Reshaping a nanobody against an actinomycete glyoxalase

The most distinctive residue of this site was an arginine on a target loop, right beside an aspartate and near a set of strands carrying aliphatic and aromatic side chains. The target was a glyoxalase from Actinomycetes, possibly just one domain of it, and the binder was a 122-residue nanobody. Every structure and outcome here was computed, so treat the effects on binding as plausible estimates that nobody measured.

Target sequence: MIQPISYVELNSPDLDATSSFLSAAFGWRPQPFAAPDYLVAAHGDAAGVDTGIMPSRDGQPRAIPVIRVEEMAAAIERVRRHGGTVVVEPFTITGVGQGCYITDPAGLLIGLHAYDAAA

Starting nanobody: EVQLQASGGGFVQPGGSLRLSCAASGSGSLTFPVGWFRQAPGKEREFVSAIEGNKKGKSYYADSVKGRFTISRDNSKNTVYLQMNSLRAEDTATYYCAPAFGFLAADDDDYWGQGTQVTVSS

The predicted pose of the binder on its target:
């Protein structure tokens, strides 16, 4: 079963500049989500994925793809079995589910989300 | 399952030097960006320095530490170092090492760990 990219995180060295650019050039409307400097652009009826925009922690621009997984624990088991590494252990995203960060065997940064509305 | 442990803090006079270590444990290697961050009492945690996980290991620094601090990585020891020279009183803080990317809960003490204290005082 394919587990697709469902989200992208943009780490920007200048949040206002990036947000203003995406709004002006592409019609995005980033809105604060959980924190004033963590923005989410939900694309509504447009095809695509929702995208987070947040400050870069080290000043370097990054785009981190996030894969939606069915269940976080099972996904992490598959990641480890196939030579990946969990670099940030699963954490709770209130109202959404769980997040996690991994690297593939070549060091590519990838996020994981498990949407868990059921308990 | 990579765990990062910061150490090497201490007391030092202005103008002195210290070397901090960020040791990775577990089976993984440091193939991802690792950063140093610091928090002084009553202030927000701030970025200090980071190093890329690739072989070139490009390094980045906050303006306040450029020319005085040097970050490096020794893959054989699975450790990132921060060499701090020409220390000043304003460098006094608890220093933390952590991944230098993505969304990180700013208030999660389990994520940041205990850190290592650096105190610069005459």
């Amino acid at each position: 079963m394919i587990q697709p990219i469902s989200y992208v995180e943009l780490n920007s060295p200048d949040l206002d500049a990036t947000s203003s650019f995406l709004s002006a050039a592409f019609g995005w409307r980033p809105q604060p989500f959980a924190a004033p400097d963590y923005l989410v652009a939900a694309h509504g009826d447009a095809a695509g994925v929702d995208t987070g925009i947040m400050p870069s922690r080290d000043g370097q621009p990054r785009a981190i793809p996030v894969i939606r997984v069915e269940e976080m624990a099972a996904a992490i088991e598959r990641v480890r079995r196939h030579g990946g590494t969990v670099v940030v252990e699963p954490f709770t995203i209130t109202g959404v589910g769980q997040g996690c960060y991994i690297t593939d065997p070549a060091g590519l940064l990838i996020g994981l989300h498990a949407y868990d509305a059921a308990a | 399952e990579v765990q990062l442990q910061a150490s090497g803090g201490g007391f030092v006079q202005p103008g002195g030097s210290l070397r901090l270590s960020c040791a990775a444990s577990g089976s993984g290697s440091l193939t991802f960006p690792v950063g140093w961050f610091r928090q002084a009492p009553g202030k927000e945690r701030e970025f200090v320095s980071a190093i890329e996980g690739n072989k070139k290991g490009k390094s980045y620094y906050a303006d306040s530490v450029k020319g005085r601090f040097t970050i490096s990585r020794d893959n054989s020891k699975n450790t990132v170092y921060l060499q701090m020279n020409s220390l000043r009183a304003e460098d006094t803080a608890t220093y933390y090492c952590a991944p230098a990317f993505g969304f990180l809960a700013a208030d999660d003490d389990d994520y940041w760990g205990q850190g290592t204290q650096v105190t610069v005082s005459s």

Numbering is sequential along each chain, with no antibody scheme. That loop arginine, Arg57, initially lay against the binder's Phe37, Phe47 and Leu104. The binder's Glu52 formed a salt bridge with target Arg62, while its CDR3 reached across the strands, anchoring its backbone to target Asn11. Each mutant was compared with the parent sequence, meaning the best design up to that point, and all changes were in the binder.

The predicted effect of A50N with F101Y on binding was detrimental. In CDR2, Ala50 had rested against target Asp58, and in CDR3, Phe101 had sat among target Arg62, Ile64, Val87, Tyr101 and Leu109. The mutant had no reliable placement on the target. An added hydroxyl may have suited that largely greasy patch poorly, though the larger asparagine could equally have been responsible.

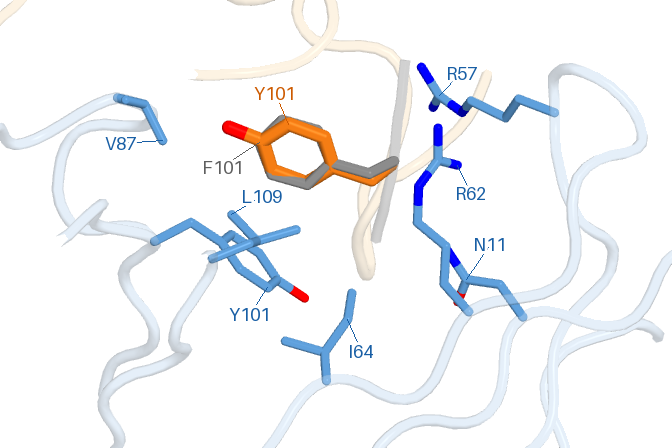
F101Y near target Arg62, Ile64, Val87 and Leu109, with the old side chain gray, the new one orange and target residues blue. In every panel, a dashed line is a polar contact in that particular model; the text counts only contacts that most of the models share.

Adding F103S and L104I to CDR3 was expected to make binding about the same, and the parent sequence stayed. Ser103 kept the phenylalanine's contact with target Tyr38 and reached Met54, but gave up Phe91 and a backbone hydrogen bond to target Tyr101. Where Leu104 had leaned on target Arg57, Ile104 made a backbone hydrogen bond to it and touched the target's Val88 and Tyr101. Gains and losses may have cancelled.

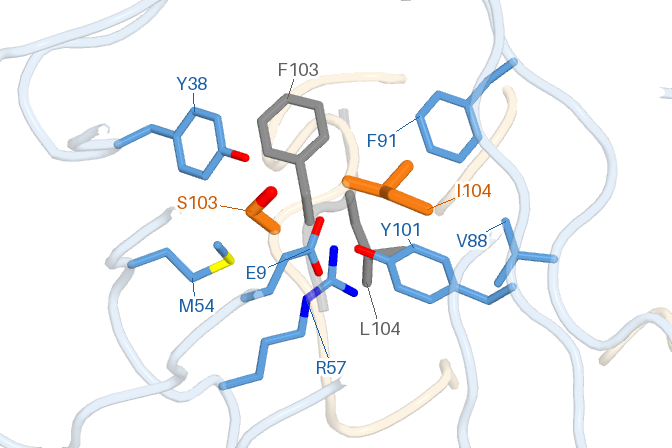
F103S and L104I with target Tyr38, Met54, Arg57, Val88 and Tyr101.

The modeling suggested that P33V with F101L loosened binding. Pro33 in CDR1 had shared target Arg62 and Leu109 with the binder's Phe101, so both changes affected one patch, and no convincing complex emerged. Both replacements were hydrophobic, which hinted that greasiness alone was insufficient without the right shape.

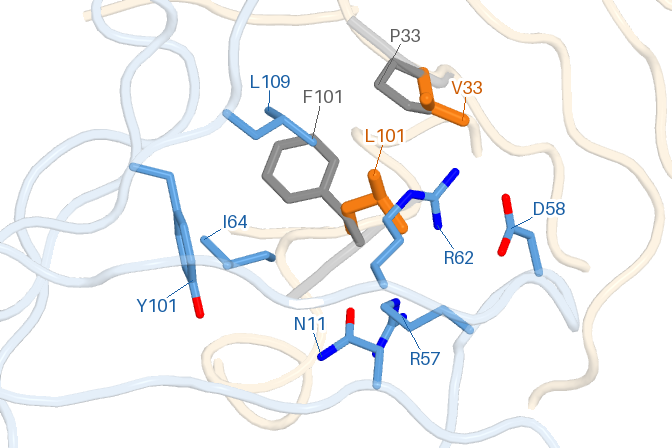
P33V and F101L laid onto the parent's pose, near target Arg62, Ile64 and Leu109.

When P33L and L104F were introduced, the predicted complex was weaker, with no dependable pose. The proline had touched target Arg62 and Leu109, and the leucine target Arg57. Losing proline's backbone restraint might have unsettled CDR1, but the bulkier ring in CDR3 could not be excluded.

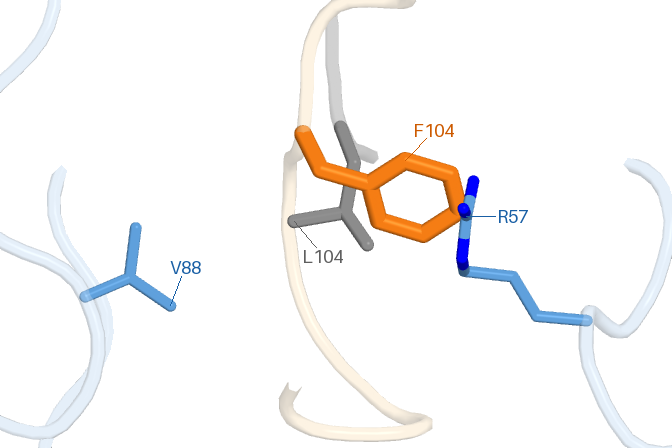
L104F laid onto the parent's pose, beside target Arg57 and Val88.

The computed effect of G102F with L104V was unfavorable. Gly102 had made the backbone hydrogen bond to target Asn11, and Leu104 had covered part of target Arg57. This mutant put a large ring where there had been no side chain and shortened the leucine. Its position on the target was too uncertain to explain the loss.

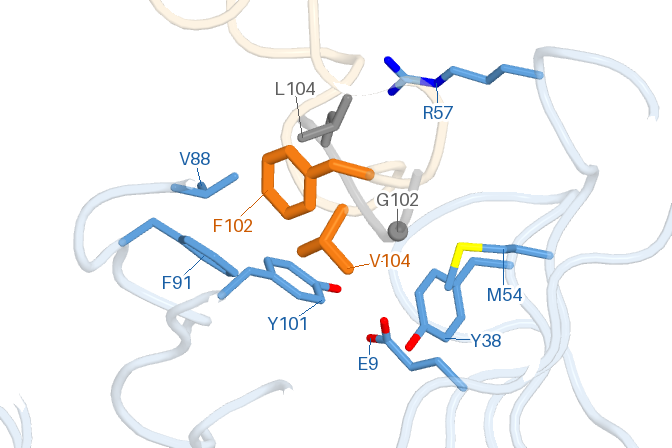
G102F and L104V with target Tyr38, Met54, Arg57 and Phe91.

Putting G102P and L104F into the binder was predicted to weaken binding. Again no trustworthy pose showed what became of the contacts with target Asn11 and Arg57. Proline lacks a backbone NH and restricts loop geometry, either of which could have disrupted the Asn11 bond, although L104F had now appeared in two weaker mutants.

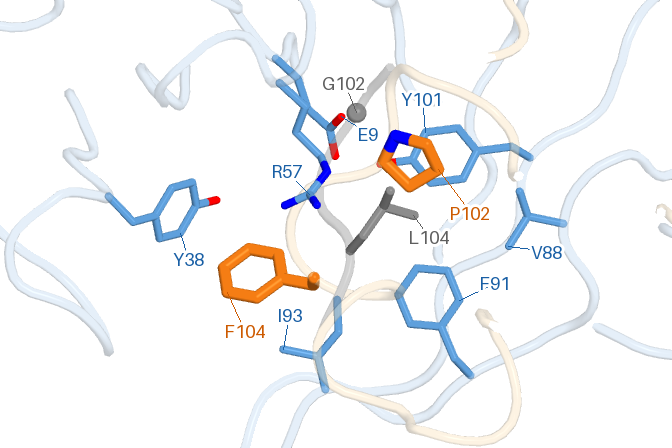
G102P and L104F with target Tyr38, Arg57, Phe91 and Tyr101.

The modeled complex suggested that G102Q with L104Y tightened binding greatly, and this mutant became the parent sequence. Gln102 kept the backbone bond to target Asn11, lay along Met54, Pro55 and Arg57, and hydrogen bonded to the Pro55 backbone. Position 104 left target Arg57, its tyrosine settling against Phe33, Ala34, Tyr38, Phe91 and Ile93.

Elsewhere, the binder's Thr31 gained a hydrogen bond to target Thr103, while backbone bonds from Ala100 to target Arg62 and from Phe103 to target Tyr101 disappeared. A flexible amide reaching a backbone partner and a ring meeting an aromatic cluster both made chemical sense, but neither change was tested alone.

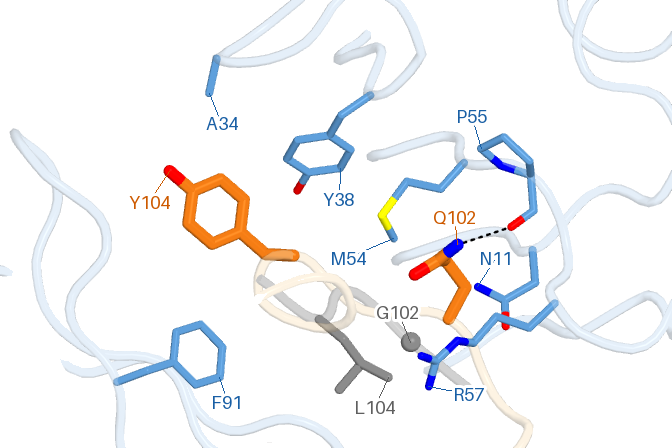
G102Q and L104Y with target Asn11, Tyr38, Met54, Pro55, Arg57 and Phe91.

With S29G and A106G introduced, the complex was predicted to be tighter, and both changes were carried forward. Position 29 in CDR1 only grazed target Thr85 before and after, and position 106 in CDR3 lost its faint touch on target Arg57. However, the binder's Gln102 now hydrogen bonded to Arg57 and Phe103 rested against it, while Phe101 let go of target Ile64 and Val88. The glycines perhaps helped indirectly by letting the loops settle.

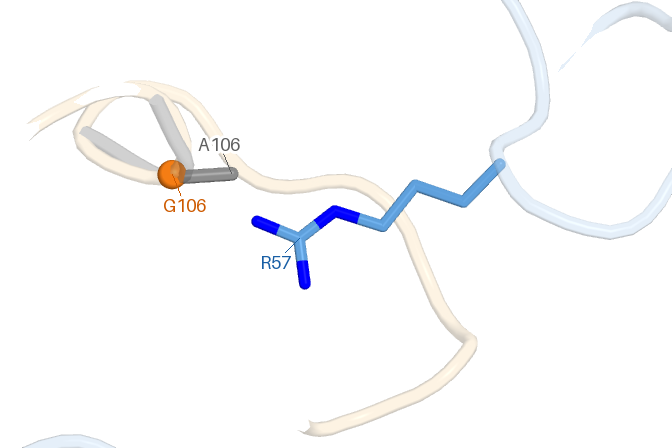
A106G beside target Arg57.

The predicted effect of E52V with F101H was severely detrimental, and the binder found no credible position. Valine could not make the CDR2 glutamate's salt bridge to target Arg62. Histidine placed a smaller, polar ring where Phe101 had met the target's Arg62, Val87, Tyr101 and Leu109. Either loss could have been enough.

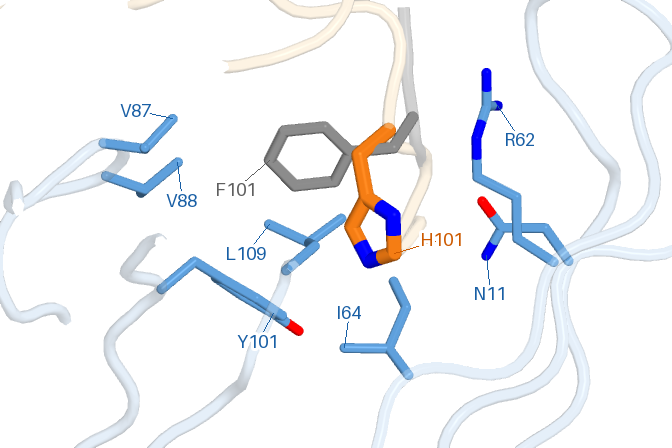
F101H laid onto the parent's pose, among target Arg62, Val87, Tyr101 and Leu109.

Adding F32I and A100L was expected to make binding far weaker. Phe32 in CDR1 had covered target Val87, and Ala100 in CDR3 had sat against target Asp58. With no reliable pose, I could only guess that isoleucine replaced the flat ring badly or that leucine crowded the aspartate.

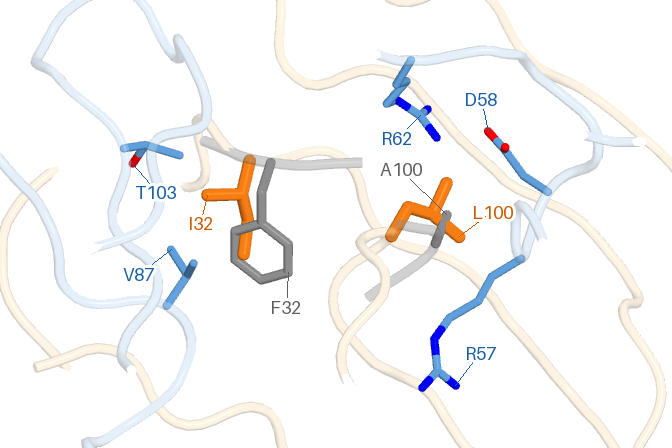
F32I and A100L with target Arg57, Asp58, Arg62 and Val87.

The modeled complex indicated that Q102Y with Y104V loosened binding. Tyr102 retained the backbone bond to target Asn11 and touched Tyr38 and Met54, but lost the glutamine's hydrogen bonds to Pro55 and Arg57. Val104 merely brushed target Phe91, leaving the patch its tyrosine had covered. The binder's Pro99 and Trp112 also lost hold of Arg57. Extra hydrophobic contact by Pro99 and Phe101 apparently did not compensate.

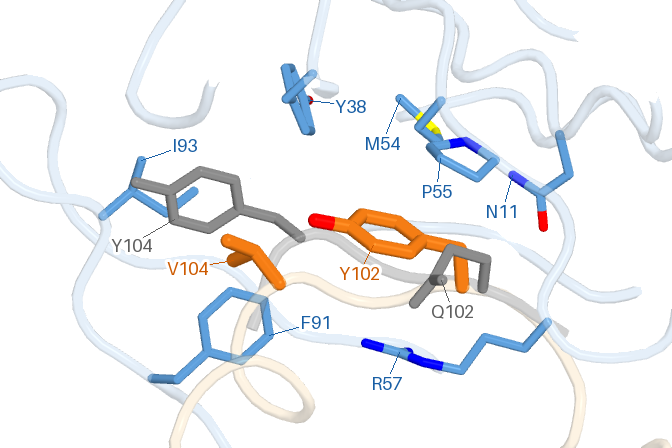
Q102Y and Y104V with target Asn11, Tyr38, Met54, Pro55, Arg57 and Phe91.

When T31D and F32T were introduced into CDR1, the computed complex was much weaker and lacked a believable pose. Thr31 had packed against and hydrogen bonded to target Thr103, next to Phe32 on target Val87. A charge and a small polar side chain probably suited this strand surface poorly. Both mutants that replaced Phe32 had fared badly, each with a second change.

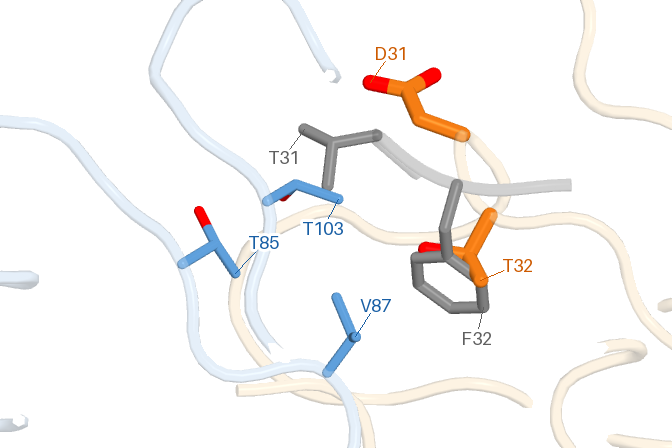
T31D and F32T with target Thr85, Val87 and Thr103.

The effect of E52D with Q102D on predicted binding was strongly negative. Asp52, one carbon shorter than glutamate, hardly reached target Arg62, and that salt bridge was gone. Asp102 kept its hold on target Asn11 and Met54 and formed a new salt bridge with Arg57, but lost Pro55 entirely. Reach seemed to matter here, and a new charge pair did not guarantee a better design.

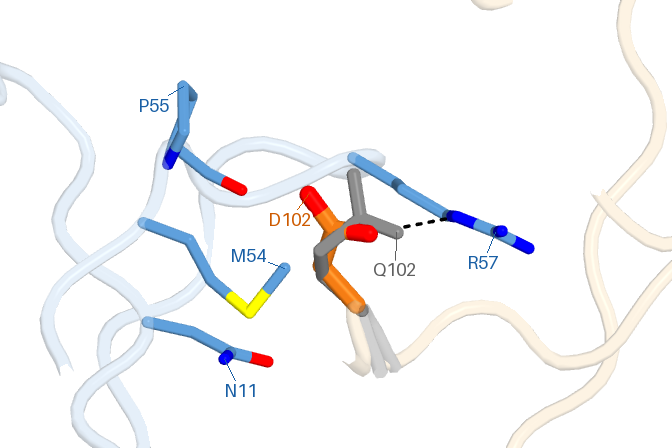
Q102D with target Asn11, Met54, Pro55 and Arg57.

Making T31N and Q102I together was predicted to weaken binding greatly. Asn31 preserved the hydrogen bond to target Thr103 and added contact with Gly107. Ile102 still touched target Asn11 and Met54 but made none of the glutamine's hydrogen bonds, even the backbone one, and the binder's Phe103 left target Arg57. That pointed toward the branched, nonpolar isoleucine as the likelier cause.

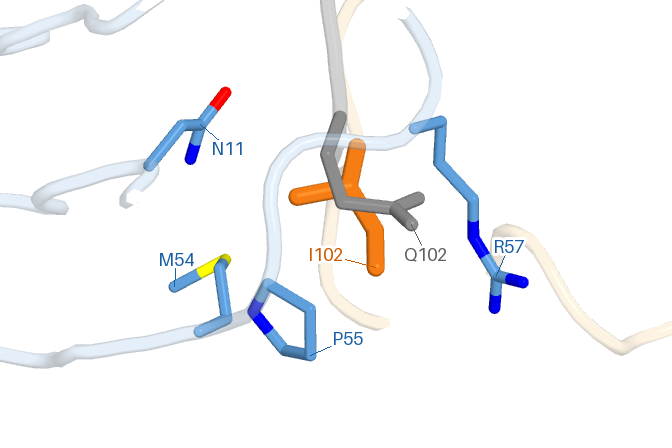
Q102I with target Asn11, Met54, Pro55 and Arg57.

The modeling suggested that F101V with Q102P loosened binding drastically, leaving no well-defined complex. Valine was probably too small to span the target's Arg62, Val87, Tyr101 and Leu109 as the ring had. Proline had no amide side chain for target Pro55 and Arg57, and may also have distorted the backbone at Asn11.

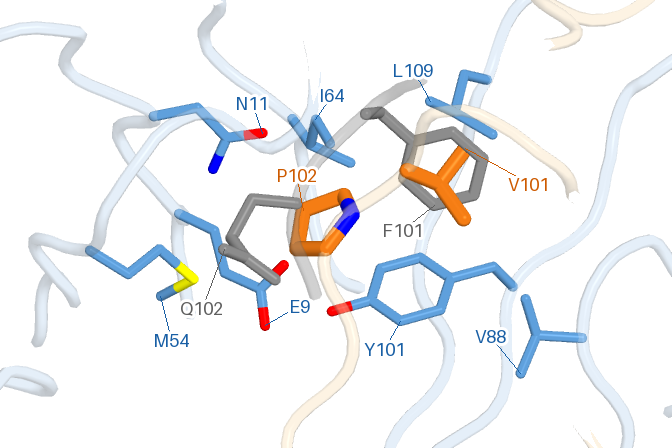
F101V and Q102P with target Asn11, Met54, Tyr101 and Leu109.

Once G28N and P99Q were introduced, the predicted complex was weaker. In CDR1, Asn28 made firmer contact with target Thr85 than the glycine had. At the base of CDR3, Gln99 kept the proline's backbone bond to target Arg57 and added contact with Val88. These contacts did not explain the decline, though replacing glycine and proline can alter a loop's preferred shape.

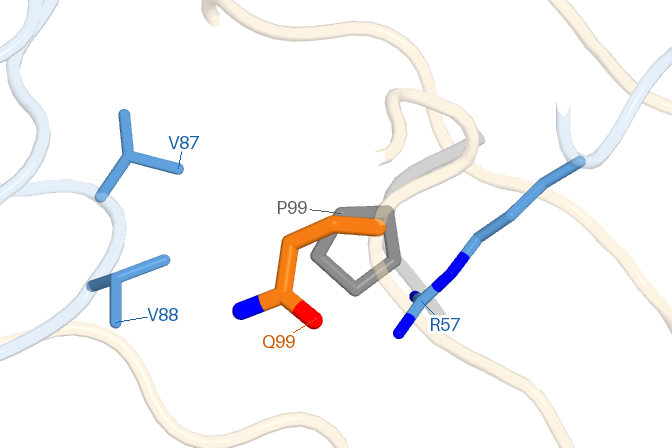
P99Q with target Arg57, Val87 and Val88.

The computed effect of Y104A with G106L was very unfavorable. Ala104 still touched target Tyr38 and gained a backbone bond to target Tyr101, but lost Phe33, Ala34 and Ile93. Leu106, like the glycine, made no lasting contact, and the binder's Gln102 lost its bond to the target's Pro55 backbone. Uncovering the aromatic patch was a plausible cause, though leucine may also have disturbed the loop.

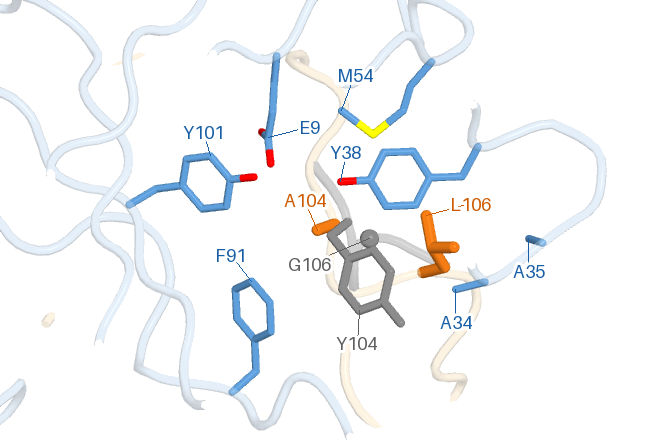
Y104A and G106L with target Ala34, Tyr38, Phe91 and Tyr101.

The best design overall carried S29G, G102Q, L104Y and A106G. It was predicted to bind far better than the starting nanobody, although its modeled interface was only moderately certain.

Final sequence: EVQLQASGGGFVQPGGSLRLSCAASGSGGLTFPVGWFRQAPGKEREFVSAIEGNKKGKSYYADSVKGRFTISRDNSKNTVYLQMNSLRAEDTATYYCAPAFQFYAGDDDDYWGQGTQVTVSS

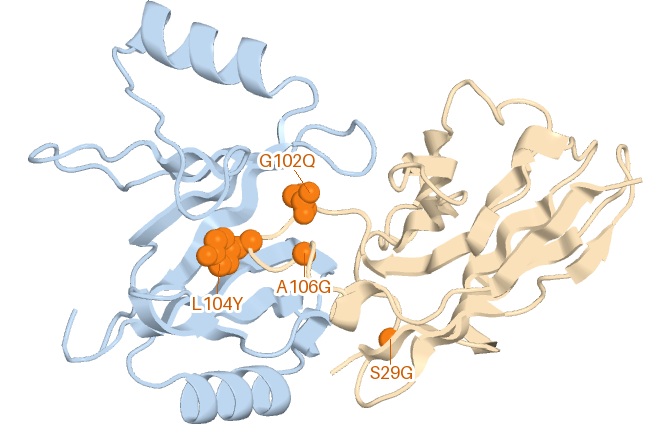
The whole final complex, with the target pale blue, the binder pale orange and side chains that differ from the start as orange spheres.

Since every change came paired with another, the preferences for this target remained inferences. The predictions favored a CDR3 with glutamine at 102, bonding through its backbone to target Asn11 and reaching Pro55 and Arg57, together with tyrosine at 104 against target Phe33, Ala34, Tyr38 and Ile93. They also favored keeping phenylalanine at 101 over the target's Arg62, Val87, Tyr101 and Leu109, and the full length of glutamate at 52 for the Arg62 salt bridge.

Around that core, the favored binder kept Thr31 on target Thr103, Phe32 on target Val87, prolines at 33 and 99, and small alanines at 50 and 100 against target Asp58, with glycines at 29 and 106. Position 103 tolerated serine in the starting loop, alongside L104I. The predictions argued against shrinking or adding polarity to the rings at 32 and 101, trimming Tyr104, shortening Glu52, or putting proline, aspartate, isoleucine or an aromatic residue at 102.